Redesigning a nanobody against a Pontibacter DUF4265 protein

The target is a DUF4265 domain-containing protein from Pontibacter, possibly one domain of a longer chain.

Target sequence: MKKIIFKFWNDILDEDYVERVWAEPIDEEKGHYKIDNIPYFVTSYSDGDVVRVENEFEELVVKELIKPSGNTTINIIFFECANKQGVLDKLTSFGCEYEGMENFITGYYSVNVPEAVDYKPIYKLLNELELAEQLSFREA

The site spans strands and loops, with aromatic residues such as F8, Y17, F41, F79 and Y108 alongside polar T43, S136 and R138. The binder is a nanobody, numbered sequentially along its chain.

Starting nanobody: QVQLVESGGGLVQAGGSLRLSCAASGSLTGIFSEGWYRQAPGKQRELVAAIFSSGIIKYADSVKGRFTLSRDNAKNTVYLQMNSLKPEDTAVYYCNVIGSSLYWGQGTQVTVSS

Structure prediction before any mutation:
């Protein structure tokens, strides 16, 4: 298991915006790694995706998607009024997995919806809660 | 490349006002949230105010009624109007966007003297 890095250059700060994820090596000679956690911020990538990386200054930097997993990533911000744990438990009952970052952005969660899980009831639940102003969500 | 350019910080007396601006340059797509965080010395970075793709605007309890977040869609700019400033508002204020990735501005210092 190794860390791989999503990088985006910021011309104002002369530095990269960086997100690190765990990944399993699939073919190190080709630079192919399978993502093994749920991305928090980067869009268009999900847990289980196979990506190609390149070594840049001893960091494994993601360059392209090789094989999509078929999983969907949802980002959620829970507001103070929400029954956060109740919603998370219901998502788990549908077959989803989730990761949260309470120390960095309070109430921010990334949810993995496996390919085999029916997305429609998940969307219906989240959309109803968003209309009730209990959370905001997006498909990443 | 996405760049967030902050302006409007400075030194002000307690009870005064400042207006922070965050202009986004580059292609900013898929915006989930836009807003302001702040960090005082020795403290964790905390949310001040944010607007979400749902249209909901959230404020920290400590700033409700004093700070107003607004957006100028034509200029792709987010504003934080800070009224009735207090010494405890002293911090570096960071523009933040959650879009196709996580973006931060460089930070602008706000210092409120008593």

All structures and effects here are model predictions, untested by experiment. Each step makes replacements in the binder and is compared with the parent, the best design so far.

Problem. What happens with S54H and K58F, both in CDR2?

Solution. Predicted binding is about unchanged, so the parent stays. H54 keeps serine's contact with target E130 and adds hydrogen bonds to it and to the backbone of target F137. F58 lies against target F79, as lysine does. The extra bonds bring no net gain.

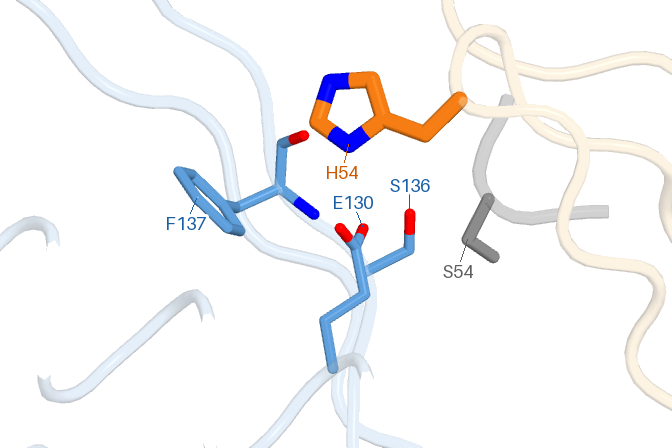
Binder S54H near target E130, S136 and F137, with the old side chain gray, the new one orange and target residues blue. The close-ups each come from a single predicted structure, whose polar contacts are dashed; only those that persist from model to model count as bonds in the text.

Problem. How do F52V in CDR2 and I98V and L102P in CDR3 fare?

Solution. Predicted affinity decreases sharply. V52 no longer reaches target I77, and V98 trades target Y108 for I105. P102 keeps target F41 and F104 and adds Y17, but binder S100 loses its backbone bond to target T43. Smaller side chains and a proline-constrained loop may both contribute.

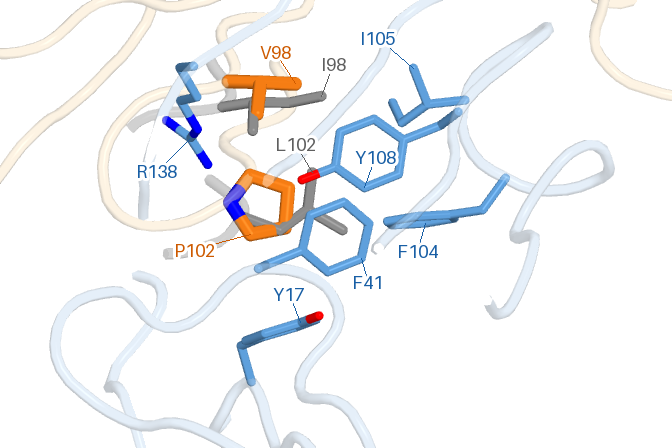
L102P and I98V near target Y17, F41, F104 and Y108.

Problem. What do S54Q and I98E do?

Solution. The predicted effect is strongly negative, and the variant cannot be placed reliably on the target. In the parent, I98 sits against target F41 and Y108, probably a poor setting for a charge. Q54, at the position facing target E130, may share the blame.

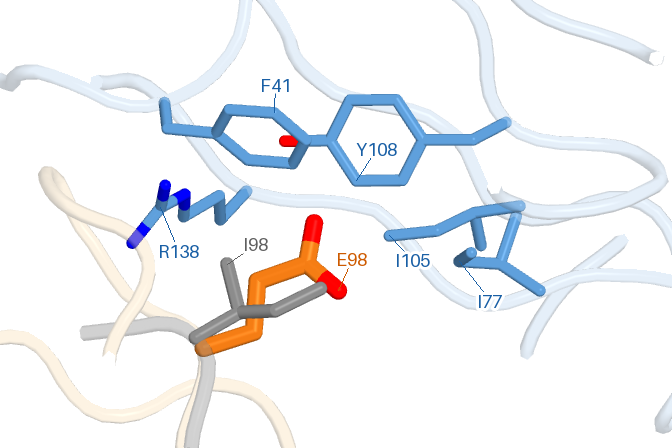
I98E laid onto the parent's pose, near target F41, I105 and Y108.

Problem. What follows from S53T in CDR2 with I98W and Y103F in CDR3?

Solution. The set is predicted to be harmless but no better, and is not kept. T53 turns a glancing contact into a hydrogen bond with target S136. W98 keeps target F41 and Y108 and adds N75, suggesting room for a large ring. However, F103 slips off target Y17, and binder F32 loses target Y108.

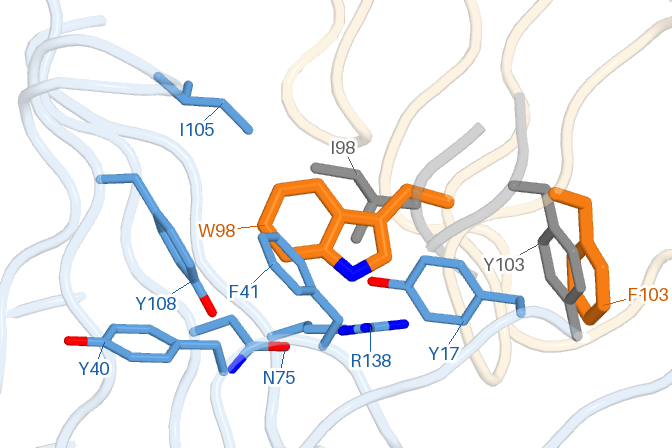
I98W and Y103F near target Y17, F41, N75 and Y108.

Problem. How does the binder respond to I56V in CDR2 and L102G?

Solution. Predicted binding is weaker. V56 keeps target E133 but loses F79, while G102 only grazes the target where leucine rests against its F41 and F104. Both replacements remove nonpolar surface from aromatic partners, a plausible cause.

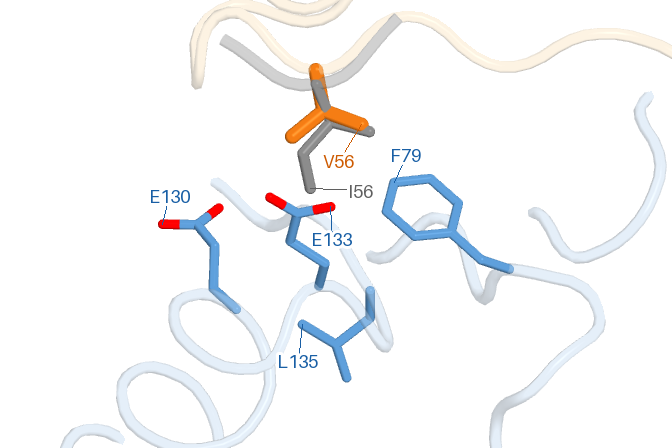
I56V near target F79 and E133.

Problem. What comes of K58R with Y103F?

Solution. Predicted affinity increases, and this becomes the parent. R58 lies against target F79, as lysine does, and its flat guanidinium group may suit that ring. F103, lacking tyrosine's hydroxyl, keeps target Y17 and adds F8. Y103F brings no net gain with its earlier partners, so neither replacement can claim sole credit.

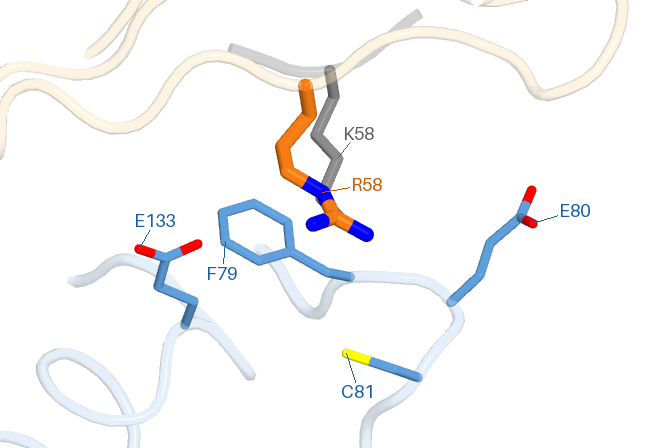
K58R near target F79, E80 and E133.

Problem. What is the effect of F32L in CDR1 with F103L?

Solution. Predicted binding is much weaker. L32 gains target I77 but loses N75 and R138, and L103 has no lasting contact in place of target F8 and Y17. Binder S100 and W104 also lose backbone hydrogen bonds. Leucine is hydrophobic but seems unable to cover what these rings cover.

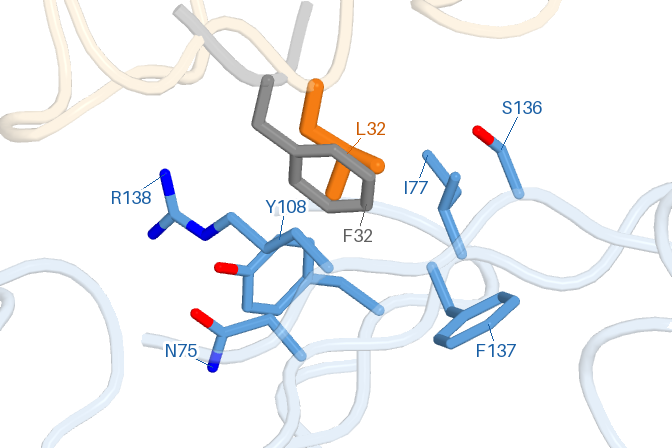
F32L near target N75, I77, Y108 and R138.

Problem. How do G99T and L102H, both in CDR3, perform?

Solution. They are predicted to be very harmful. T99 retains the backbone bond to target R138, and H102 touches target F41 and F104. Yet the pose shifts, and binder G30 and S100 lose their bonds to target R138 and T43. Branched threonine or polar histidine may unsettle the loop.

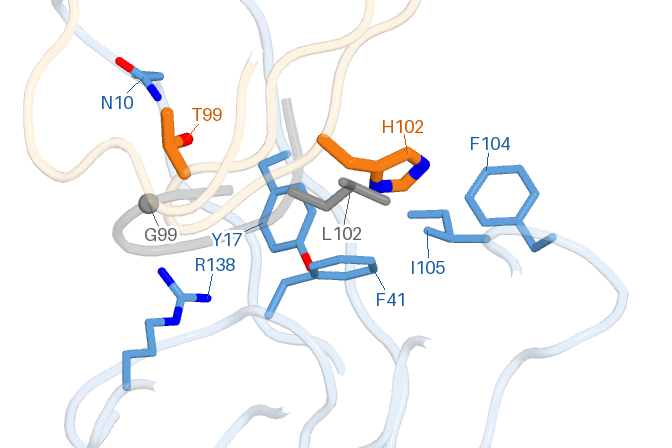
L102H and G99T near target F41, F104 and R138.

Problem. What results from F32V, R58I and G99H?

Solution. Predicted affinity falls steeply, with no trustworthy pose from which to read contacts. In the parent, F32 spans target N75, Y108 and S136 to R138, a patch valine is probably too small to fill. The replacements at 58 and 99 could also matter.

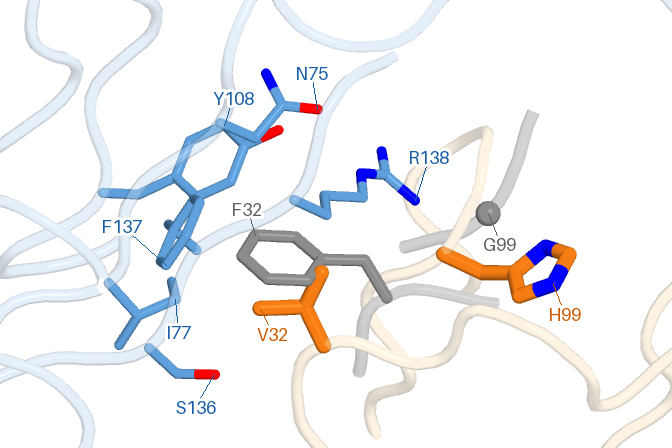
F32V and G99H near target N75, Y108, S136 and R138.

Problem. What happens with S100N and S101G in CDR3?

Solution. The predicted effect is positive, and both pass into the new parent. Serine 100 bonds to target T43 backbone to backbone, whereas N100 rests against T43 and bonds to both its side chain and its backbone. G101 gives up target F8 for a backbone bond with F41, which glycine's flexibility may permit.

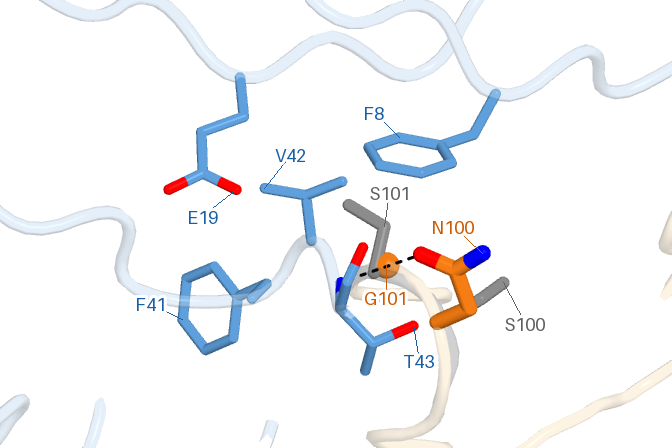
S100N and S101G near target F8, F41 and T43.

Problem. What do E34M in CDR1 and F52Y do?

Solution. The predicted effect is neutral, and the parent stays. Neither residue at 34 engages the target consistently. Y52 meets target I77, F79 and S136 just as phenylalanine does, so the hydroxyl appears tolerated.

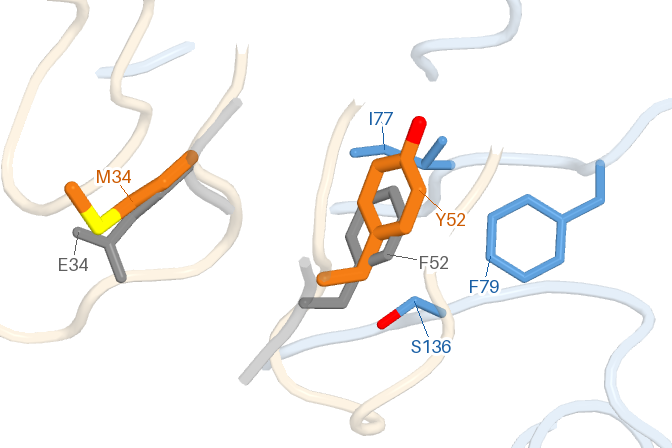
F52Y and E34M, with target I77, F79 and S136.

Problem. How do F32Y and L102I fare?

Solution. Predicted binding is weaker. Y32 hydrogen-bonds to the target backbone at I77 and S136 but leaves N75 and Y108, and binder G30 loses its bond to target R138. I102 keeps target F41 but loses I105. Even these conservative replacements seem to disturb the fit.

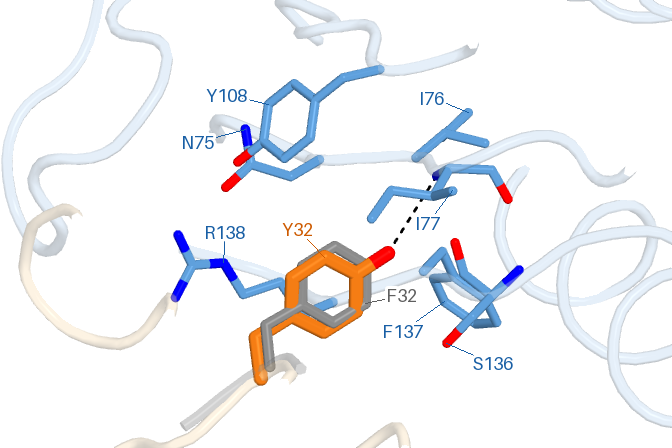
F32Y near target N75, I77, Y108 and S136.

Problem. What follows from I56F, I98V and G101D?

Solution. The predicted effect is strongly negative. F56 retains target F79 and E133, but V98 loses target F41 and I105 and only brushes Y108. D101 lacks glycine's backbone bond to target F41, and binder N100 loses its bonds to target T43. The damage appears centred on CDR3.

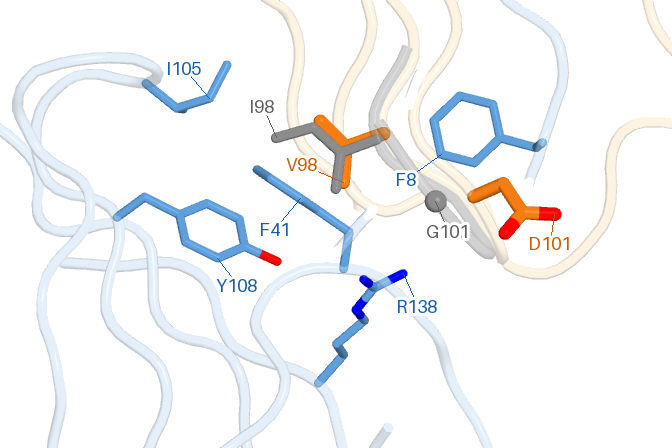
I98V and G101D near target F8, F41, I105 and Y108.

Problem. What is the effect of F32G with S54T?

Solution. Predicted affinity decreases greatly. T54 touches target E130 as serine does, while G32 merely skims target S136 and R138. Emptying the space the ring fills is the likelier cause.

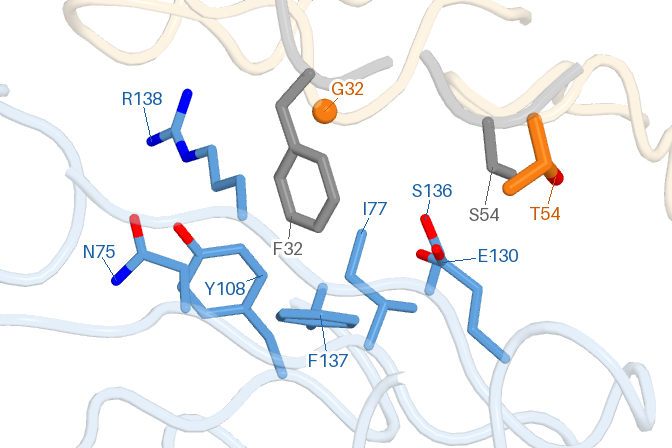
F32G and S54T near target N75, Y108, E130 and R138.

Problem. How does the binder respond to R58G, I98F and G99A?

Solution. Predicted binding holds about level, so the parent stays. G58 loses target F79, F98 keeps target F41 and Y108 while trading I105 for R138, and A99 preserves the backbone bond to target R138. The contact at 58 is either dispensable or compensated here.

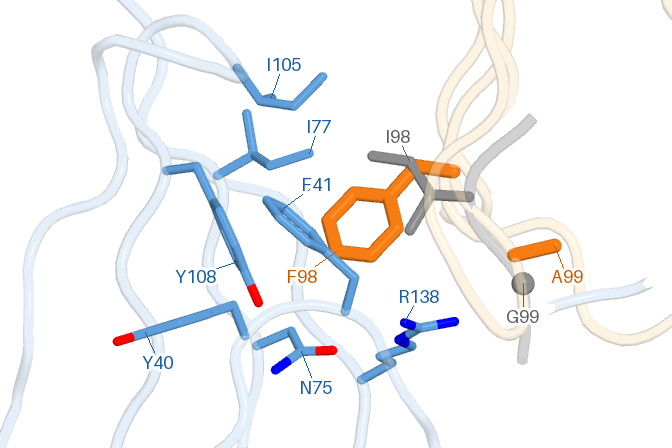
I98F and G99A near target F41, I105, Y108 and R138.

Problem. What comes of S54I with N100G?

Solution. The pair is predicted to be harmful. I54 still touches target E130, though it cannot offer a side-chain hydrogen bond. G100 loses asparagine's bonds to target T43, and binder G101 and G30 lose theirs to target F41 and R138, suggesting a less firmly seated binder.

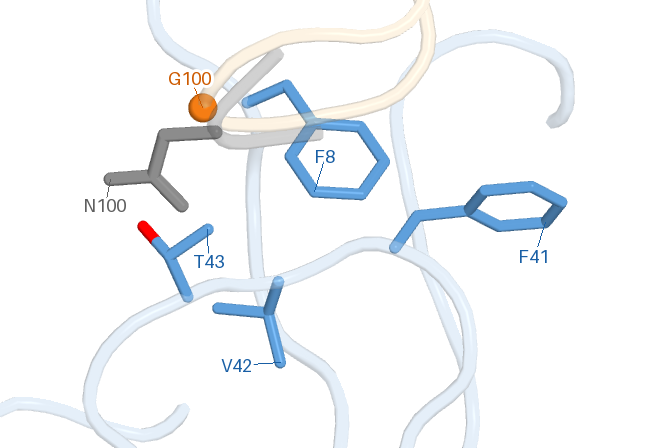
N100G near target F8, F41 and T43.

Problem. How do F32H, R58Y and N100Q perform?

Solution. Predicted binding is far weaker. H32 bonds to target S136 but loses N75 and Y108, while Y58 keeps target F79 and adds E80. Q100 touches target T43 without bonding to it. A smaller, polar ring at 32 and a longer amide at 100 are both plausible causes.

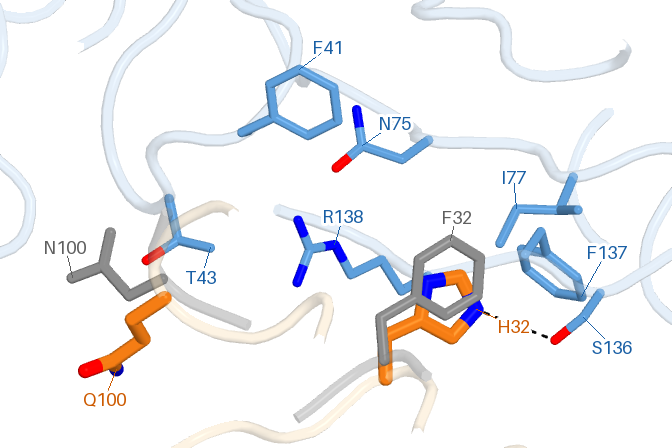
F32H and N100Q near target T43, N75 and S136.

Problem. What results from E34M, F52Y and G99D?

Solution. The set is predicted to be helpful and is kept. M34 stays clear of the target, and Y52 retains target I77, F79 and S136. These two alone are neutral on the same parent, which points to G99D, at least in their company. D99 keeps glycine's backbone bond to target R138; its charge may complement that arginine, though no salt bridge is seen. Binder V2 and Y37 gain bonds to the target backbone at W9 and T106, while binder N100 trades its bonds to target T43 for contact with F8, and binder G30 loses target R138. The contacts only partly explain the gain.

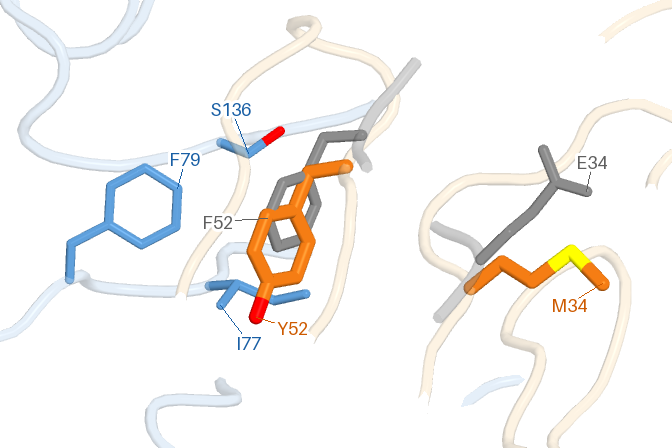
F52Y and E34M, with target I77, F79 and S136.

The best design carries E34M, F52Y, K58R, G99D, S100N, S101G and Y103F. Its predicted binding is much stronger than the starting nanobody's, and its interface is modelled with confidence.

Final nanobody: QVQLVESGGGLVQAGGSLRLSCAASGSLTGIFSMGWYRQAPGKQRELVAAIYSSGIIRYADSVKGRFTLSRDNAKNTVYLQMNSLKPEDTAVYYCNVIDNGLFWGQGTQVTVSS

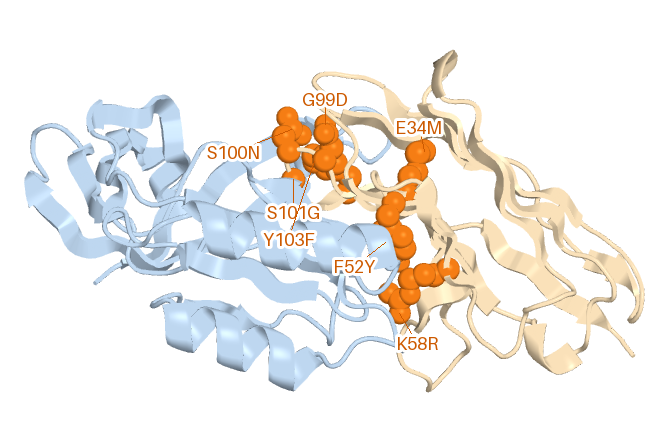
The final complex, with the target pale blue, the binder pale orange and side chains that differ from the start as orange spheres.

The predictions favor a binder built around nonpolar contacts, although replacements made in groups leave individual roles uncertain. Phenylalanine is preferred at binder 32, against target N75, Y108 and S136 to R138, and leucine at 102, against target F41; every variant altering either fares worse. Position 98 suits isoleucine or a larger aromatic beside target F41 and Y108. Rings suit 52, against target I77 and F79, and 103, against target F8 and Y17. Isoleucine at 56 and arginine at 58 cover target F79, though 58 appears more forgiving.

In CDR3, the predictions favor aspartate at 99, by target R138, followed by asparagine and glycine, with serine retained at 54 in CDR2. They argue against valine or glutamate at 98, threonine or histidine at 99, and trading aromatic rings for smaller side chains. Extra hydrogen bonds alone are no guarantee of stronger predicted binding.